Side-chain swaps in a nanobody designed against a GIY-YIG nuclease family protein

The target, a GIY-YIG nuclease family protein from Bacteroidota: MPFCYIIFSEKLNKYYVGACIDLERRLAEHNIGHSKFTSTGVPWELLYMEGYEDLPAAKKREMYIKKQKSRKFIEELIRSSGG

The starting binder, a nanobody of 126 residues: QVQLVETGGGLVQPGGSLRLSCTASGFTFSDYKMRWVRQAPGKGLEWLSGIDPKDGSKTYADSVKGRFTISRDNAKNTLYLQMNSLQPDDTAVYFCAAQREYYDYGSGGYKFHNYWGQGTQVTVSS

The two are predicted to dock like this:
Amino acid sequence: MPFCYIIFSEKLNKYYVGACIDLERRLAEHNIGHSKFTSTGVPWELLYMEGYEDLPAAKKREMYIKKQKSRKFIEELIRSSGG
Amino acid sequence: QVQLVETGGGLVQPGGSLRLSCTASGFTFSDYKMRWVRQAPGKGLEWLSGIDPKDGSKTYADSVKGRFTISRDNAKNTLYLQMNSLQPDDTAVYFCAAQREYYDYGSGGYKFHNYWGQGTQVTVSS
């Protein structure tokens, strides 16, 4: 199942938004430093995920979240998903 | 019914100390990574500290390193934050959070749990 997800690096104090088909494998790639944009922030921790029917739908959500350019928006998503 | 309840907040003078507690119920506490997060008035979240459920390793944000100590007591389902040398800019609502990710071979699905407490107010003022 494809997912749109948000991970956090305490080292960088940064969120990263992504989309993928296999979330478990993608998180492992982030955490072994095999992704260009996230290798400097290892370790990364999962804080949010949403499942989608297909990868294009997950990528559309990823783009929507990134387009907000808002740390507050990301943090509200994370807090609202906890319940 | 998952519940996380933070206690121990209050008003303290600069340089003072407080100990926060977070009591958990409704889930297997020892399986979860526990974290402290704070939110100052009008600000975003600041991720302060975490403690790993497997090896007990601890992390701290630079802003609190050396002043704050995270610990957990799995027998009491309780997370702690010892806060020393408090300053006015430590004023915030302090939340505990419980997080777990795993693959469930029974359902064949990837699982993520992310639980939050209601928060406890800490005010540092002279």

The site centered on a target strand running from Glu45 to Met49. Around it lay Phe8 and Tyr15 on other strands, Glu10 in a loop, and helices carrying Leu23, Glu24 and Leu27 and, near the C-terminus, Glu75, Ile78 and Arg79. The nanobody met this surface with its framework and its three binding loops, CDR1 to CDR3. Residues are numbered sequentially along each chain, not by an antibody scheme.

All structures and outcomes here were computed, and none was checked by experiment. Each trial made one swap in the parent, meaning the best design so far, and only an improved variant replaced it.

The first trial was Thr59Asp, in CDR2, and this variant was predicted to bind less favorably than the parent. The binder's threonine had formed a hydrogen bond with target Glu10. The aspartate variant could not be placed reliably on the target, so its contacts were unknown. Bringing a negative charge close to a glutamate was one plausible cost.

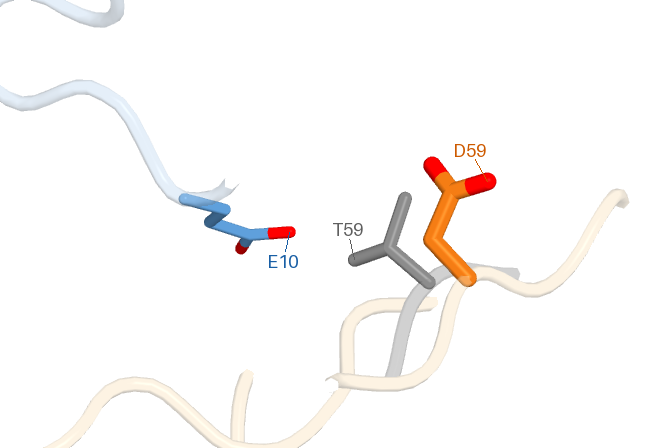
Thr59Asp beside target Glu10, with the old side chain in gray, the new one in orange and the target in blue. The close-ups each come from a single predicted structure, whose polar contacts are dashed; only those that persist from model to model count as bonds in the text.

Thr59His, at the same position, was predicted to perform on a par with the parent. Histidine only grazed target Glu10, and the salt bridge between that residue and binder Arg35 disappeared too. The contacts did not explain why these losses were tolerated, but the threonine's hydrogen bond appeared to be dispensable. Thr59 stayed.

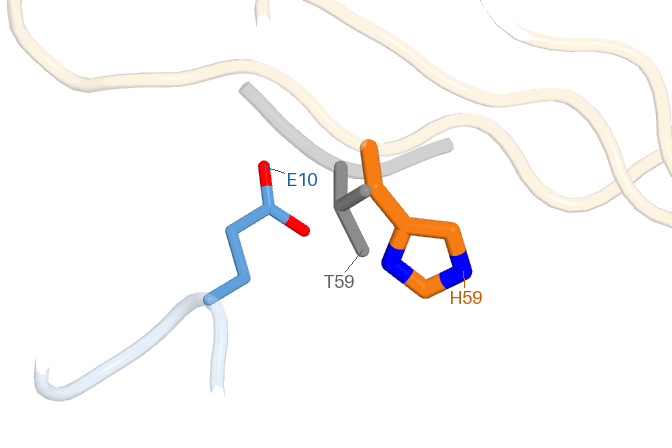
Thr59His beside target Glu10.

For Tyr110Trp, in CDR3, the computed verdict was a loss. The tyrosine had rested against target Leu23, Glu24, Leu27 and Met49, a largely nonpolar patch of the kind that suits an aromatic ring. With tryptophan, no dependable model of the complex emerged. Its larger double ring may have fitted the space poorly.

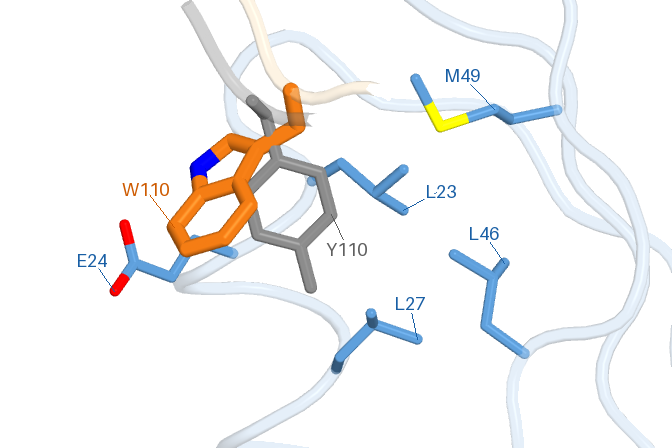
Tyr110Trp, overlaid on the parent's pose, with target Leu23, Glu24, Leu27, Leu46 and Met49.

Back in CDR2, modeling suggested that Thr59Arg loosened binding. Arginine might seem a natural partner for target Glu10, but the threonine's hydrogen bond gave way to an uncertain binding arrangement. Since both charges had fared worse and histidine had held level, this position seemed to prefer a mostly neutral side chain.

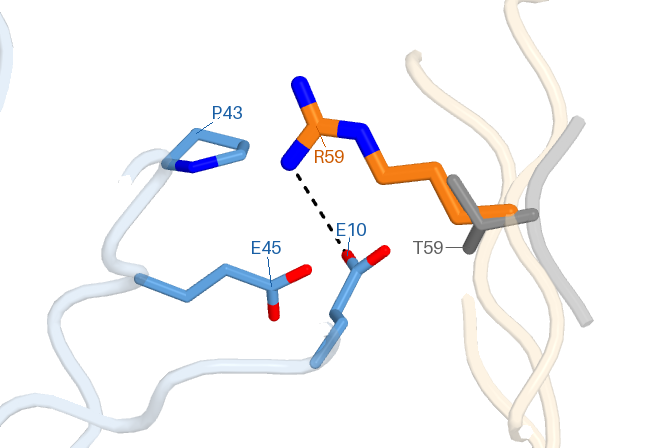
Thr59Arg with target Glu10, Pro43 and Glu45.

With Tyr115Thr, at the end of CDR3, the nanobody was expected to hold the target more loosely. The tyrosine had made no consistent contact with the target, and the variant's placement was unreliable, so the contacts offered no explanation. An aromatic residue at the base of a loop can support the loop's shape, which may have been its role here.

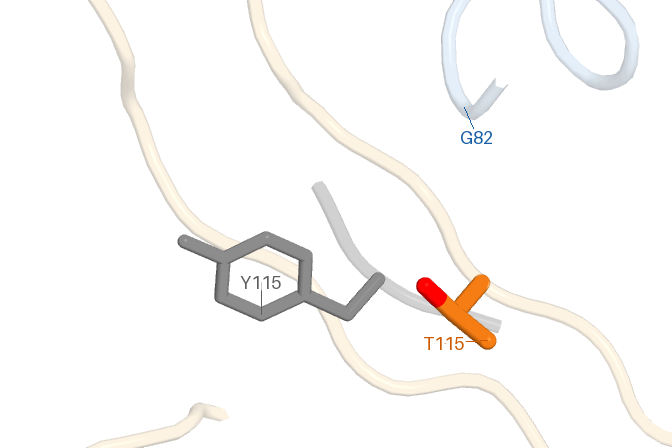
Tyr115Thr near target Gly82.

The Arg35Asp variant, altered in CDR1, was computed to bind far less favorably than the parent. The arginine had formed salt bridges, which are close pairings of opposite charges, with target Glu10 and Glu45. Aspartate would present a negative charge to those same acids. The variant had no convincing position on the target, and lost attraction, perhaps compounded by repulsion, was a likely cause.

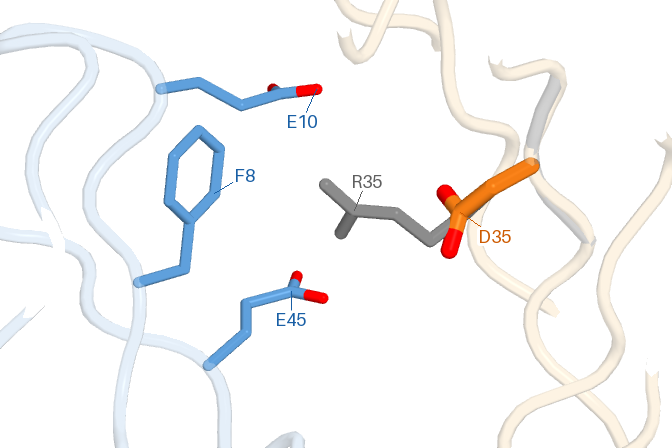
Arg35Asp, overlaid on the parent's pose, with target Phe8, Glu10 and Glu45.

Arg35Asn was predicted to perform far worse than the parent, and it too left the complex poorly defined. Asparagine is about the size of aspartate but carries no charge, so repulsion alone could not account for both results. The acidic pair of target Glu10 and Glu45 probably called for the arginine's positive charge, its reach, or both.

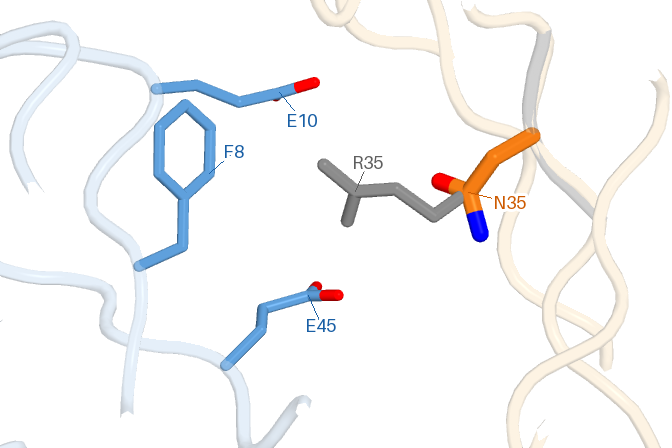
Arg35Asn, superimposed on the parent's pose, with target Phe8, Glu10 and Glu45.

The prediction for Tyr110Ala, in CDR3, was a loss. Alanine removed the ring that had covered target Leu23, Glu24, Leu27 and Met49, and no trustworthy contacts could be assigned to the variant. With a smaller and a larger residue both falling short, tyrosine seemed to offer a useful match in size and shape.

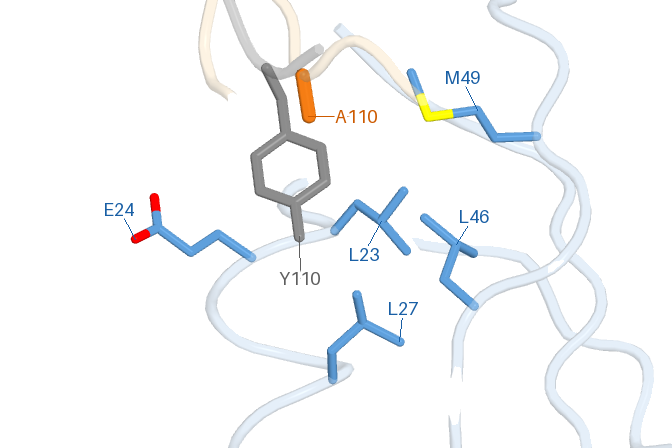
Tyr110Ala, overlaid on the parent's pose, with target Leu23, Glu24, Leu27, Leu46 and Met49.

The next trial was Gly50Tyr, in CDR2, and the modeled complex suggested that it tightened binding. Glycine, which has no side chain, had scarcely reached target Glu10. Tyrosine lay against target Glu45 and formed a hydrogen bond with it, apparently putting empty space to use.

The effects spread across the interface. Binder Trp47 gained packing against target Ile78, and binder Asn114 made a backbone-to-backbone hydrogen bond with target Gly82. Meanwhile, binder Lys33 stopped packing against target Glu45, and target Glu10 lost its salt bridge to binder Arg35 and its hydrogen bond to binder Thr59. The balance was favorable, and the Tyr50 design became the parent.

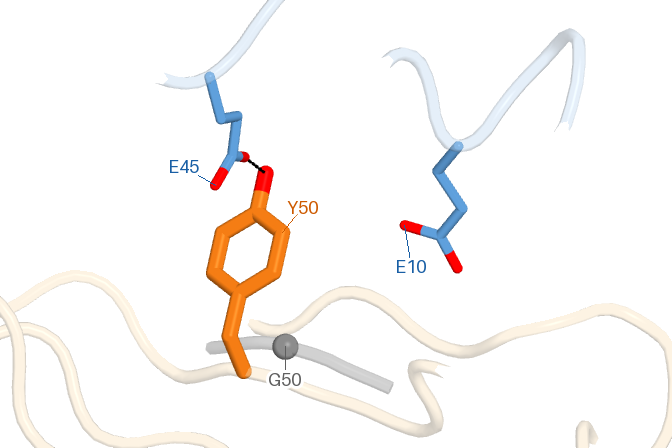
Gly50Tyr with target Glu10 and Glu45.

The CDR3 variant Tyr115Val was predicted to bind far less favorably than this parent. Binder Tyr115 had by now settled against Gly83, the target's last residue, whereas the valine variant could not be positioned with confidence. Valine and threonine are both short and branch close to the backbone. Their shared setback hinted that the large ring mattered, possibly for the shape of CDR3 as much as for direct contact.

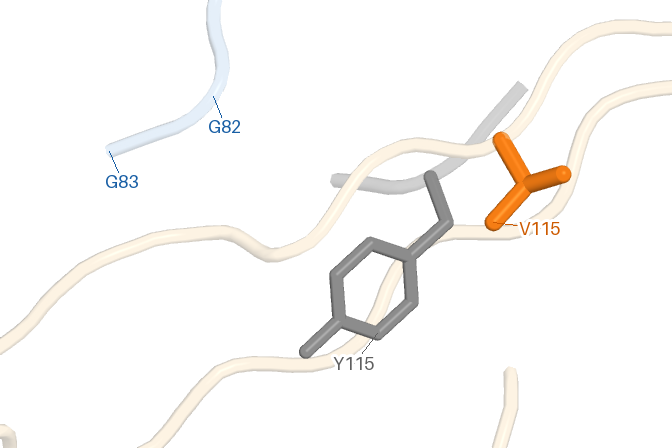
Tyr115Val near target Gly82 and Gly83.

Tyr50Lys, in CDR2, was predicted to outperform the parent. Where tyrosine had engaged only target Glu45, lysine lay along both Glu10 and Glu45 and formed salt bridges with them. Target Glu10 also regained its salt bridge with binder Arg35 and its hydrogen bond with binder Thr59. A slender, flexible chain with a positive tip seemed to suit this acidic spot better than a ring did. Lys50 was carried forward.

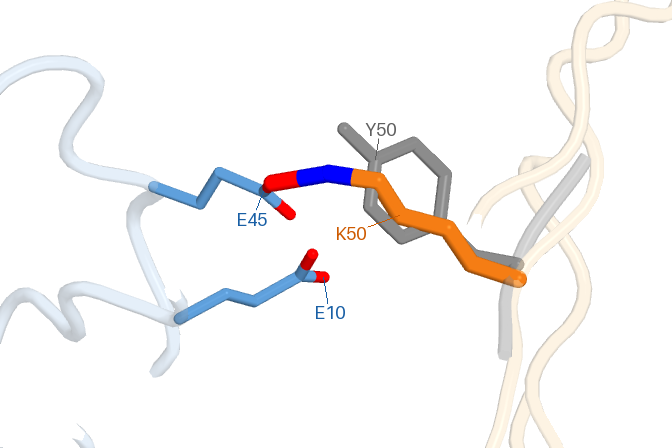
Tyr50Lys with target Glu10 and Glu45.

Tyr110Trp was then tried in the Lys50 parent, and the computed result was a loss. This time the new contacts could be read. Tyrosine had covered target Leu23, Glu24 and Leu27, but tryptophan kept only Glu24. Binder Glu101 picked up packing against target Leu46, which apparently did not make up for the lost leucines. The bigger side chain had ended up engaging less of the helix.

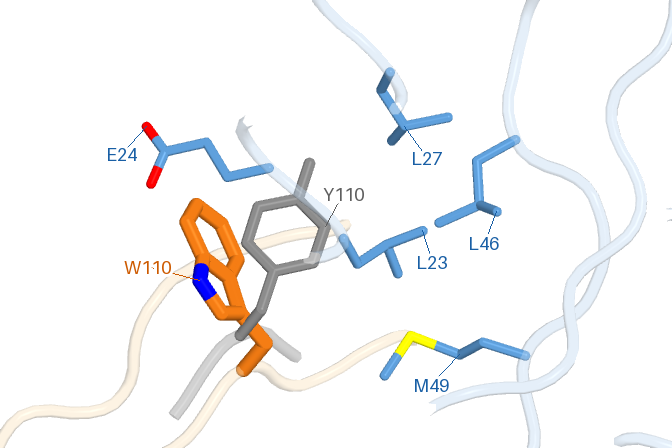
Tyr110Trp with target Leu23, Glu24, Leu27, Leu46 and Met49.

Modeling indicated that Lys111Arg, in CDR3, left binding about the same. The lysine had only brushed target Met49, and the arginine found no lasting partner. Binder Glu101 again came to rest against target Leu46. Exchanging one long, positive residue for another at the margin of the interface probably altered little, and the parent kept Lys111.

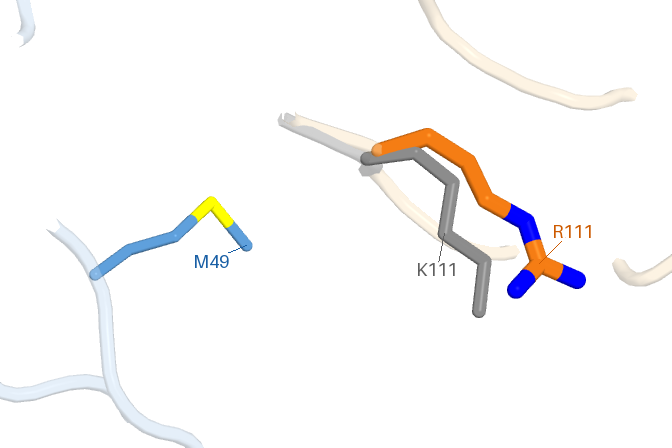
Lys111Arg near target Met49.

With Phe112Val, one position further along CDR3, the nanobody was expected to bind much more loosely. The phenylalanine had stretched across Leu46, Leu47, Tyr48 and Met49 on the target's central strand. The valine variant yielded no reliable binding geometry. Although valine is also hydrophobic, it was probably too short to cover that surface.

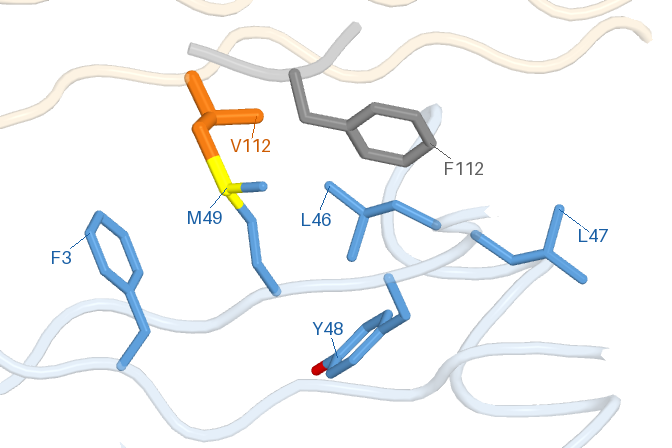
Phe112Val with target Phe3, Leu46, Leu47, Tyr48 and Met49.

The CDR2 variant Lys50Asn was computed to bind far less favorably than the parent. The lysine's salt bridges with target Glu10 and Glu45 were replaced by a glancing contact with Glu45. Binder Arg35 also lost its bridge to target Glu10, and binder Asn114 its hydrogen bond to the backbone of target Ile78. Taken with glycine and tyrosine, this suggested that position 50 needed length to reach the acids and did best with a positive charge as well.

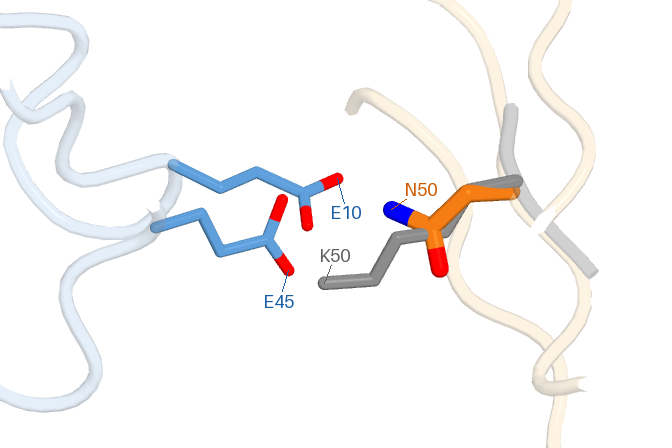
Lys50Asn with target Glu10 and Glu45.

For Asn114Ile, in CDR3, the predicted outcome was a loss. The asparagine had made hydrogen bonds to the backbone of target Leu47 and Ile78 and to Ser81, while its own backbone bonded to that of target Gly82. Isoleucine merely skimmed these residues and Gly83. It is similar in size but has no polar side-chain group, which likely explained the result. A new hydrogen bond from binder Gln99 to the backbone of target Leu46 was not enough to compensate.

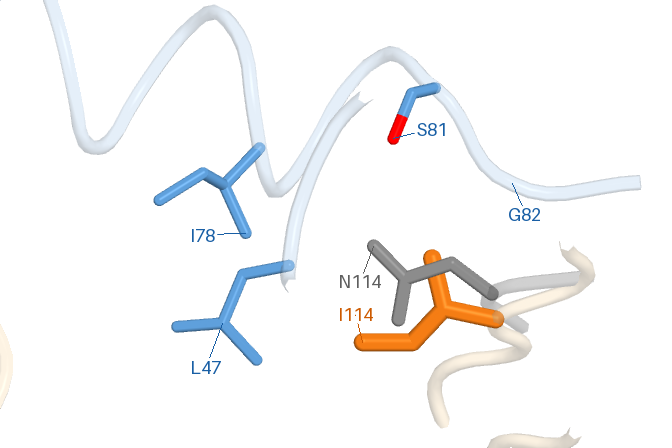
Asn114Ile with target Leu47, Ile78, Ser81 and Gly82.

Phe112Trp, also in CDR3, was computed to perform worse than the parent. Tryptophan still covered target Leu46 through Met49, and the differences appeared elsewhere. Target Glu10 lost its salt bridges with binder Arg35 and Lys50 and its hydrogen bond with binder Thr59. It instead made a backbone hydrogen bond with binder Asp62, which brought like charges close, while Arg35 bonded to the backbone of target Leu46. The bulkier ring may have shifted the nanobody enough to upset its charge pairing.

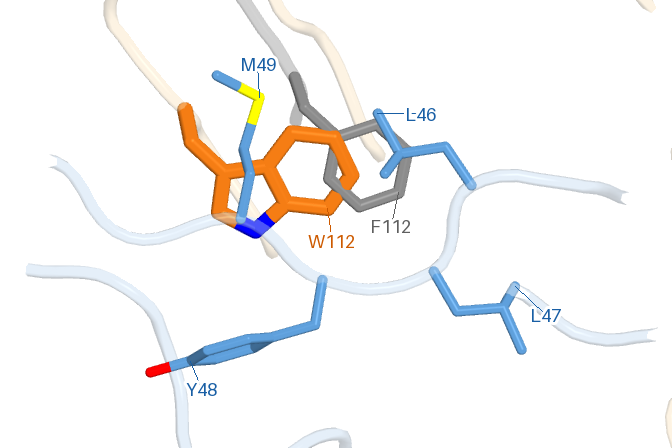
Phe112Trp with target Leu46, Leu47, Tyr48 and Met49.

The modeled complex suggested that Glu101Phe, in CDR3, tightened binding. The glutamate had made only faint contact with target Leu27 and Leu46, whereas phenylalanine nestled against Leu23, Glu24, Leu27, Leu46 and Met49. Binder Tyr110 gave up target Leu23 and Leu27 and gained a hydrogen bond to Glu24. A nonpolar ring probably suited this greasy patch better than a charged group, which is costly to bury. Phe101 was kept.

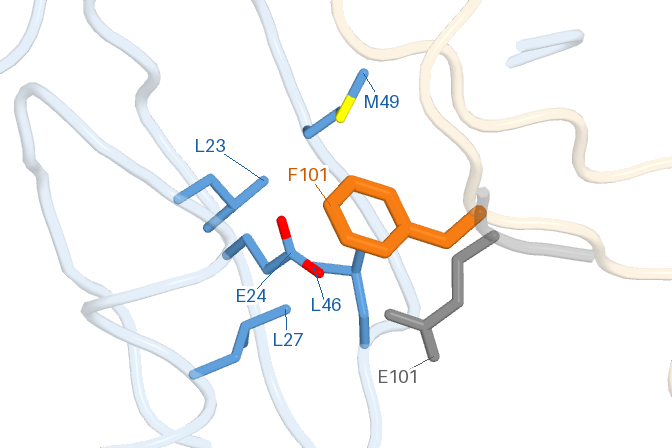
Glu101Phe with target Leu23, Glu24, Leu27, Leu46 and Met49.

The best design overall was Gly50Lys/Glu101Phe relative to the start. It ranked far above the starting nanobody in the predictions, and its interface was modeled with moderate confidence.

Its sequence: QVQLVETGGGLVQPGGSLRLSCTASGFTFSDYKMRWVRQAPGKGLEWLSKIDPKDGSKTYADSVKGRFTISRDNAKNTLYLQMNSLQPDDTAVYFCAAQRFYYDYGSGGYKFHNYWGQGTQVTVSS

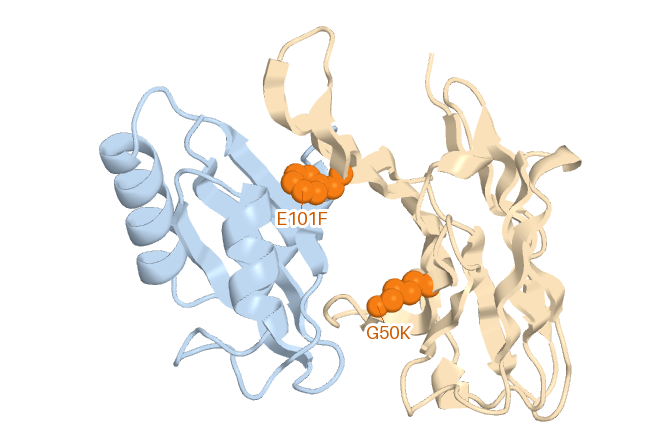
The whole final complex, with the target in pale blue, the binder in pale orange and the changed side chains, Lys50 and Phe101, as orange spheres.

Against this target, the predictions favored long, positive side chains facing Glu10 and Glu45. In the final model, binder Lys33, Arg35 and Lys50 all paired with target Glu45, and Lys50 reached Glu10 as well. Short neutral replacements at positions 35 and 50, or an acid at 35, were very costly. The preference for charge did not extend to binder position 59, where threonine or histidine served and aspartate and arginine were best avoided.

On the target's nonpolar strand and the neighboring helix, the predictions favored single aromatic rings: binder Phe101 among the leucines, Phe112 across Leu46 to Met49, and Tyr110 beside Glu24. At positions 110 and 112, both tryptophan and the smaller residues tried did worse. Toward the target's C-terminus, the models preferred a hydrogen-bonding asparagine to isoleucine at binder position 114, and tyrosine to a short, branched residue at 115.

The binder's framework completed the interface, with Trp47 against target Phe8, Tyr15, Leu47 and Ile78, and with Leu45, Phe95 and Trp116 around target Arg79, though no swap tested these positions. Overall, the predictions favored a binder that reached the acidic pair with positive charge, covered the nonpolar surface without excess bulk, and kept its hydrogen bonds to the target's backbone.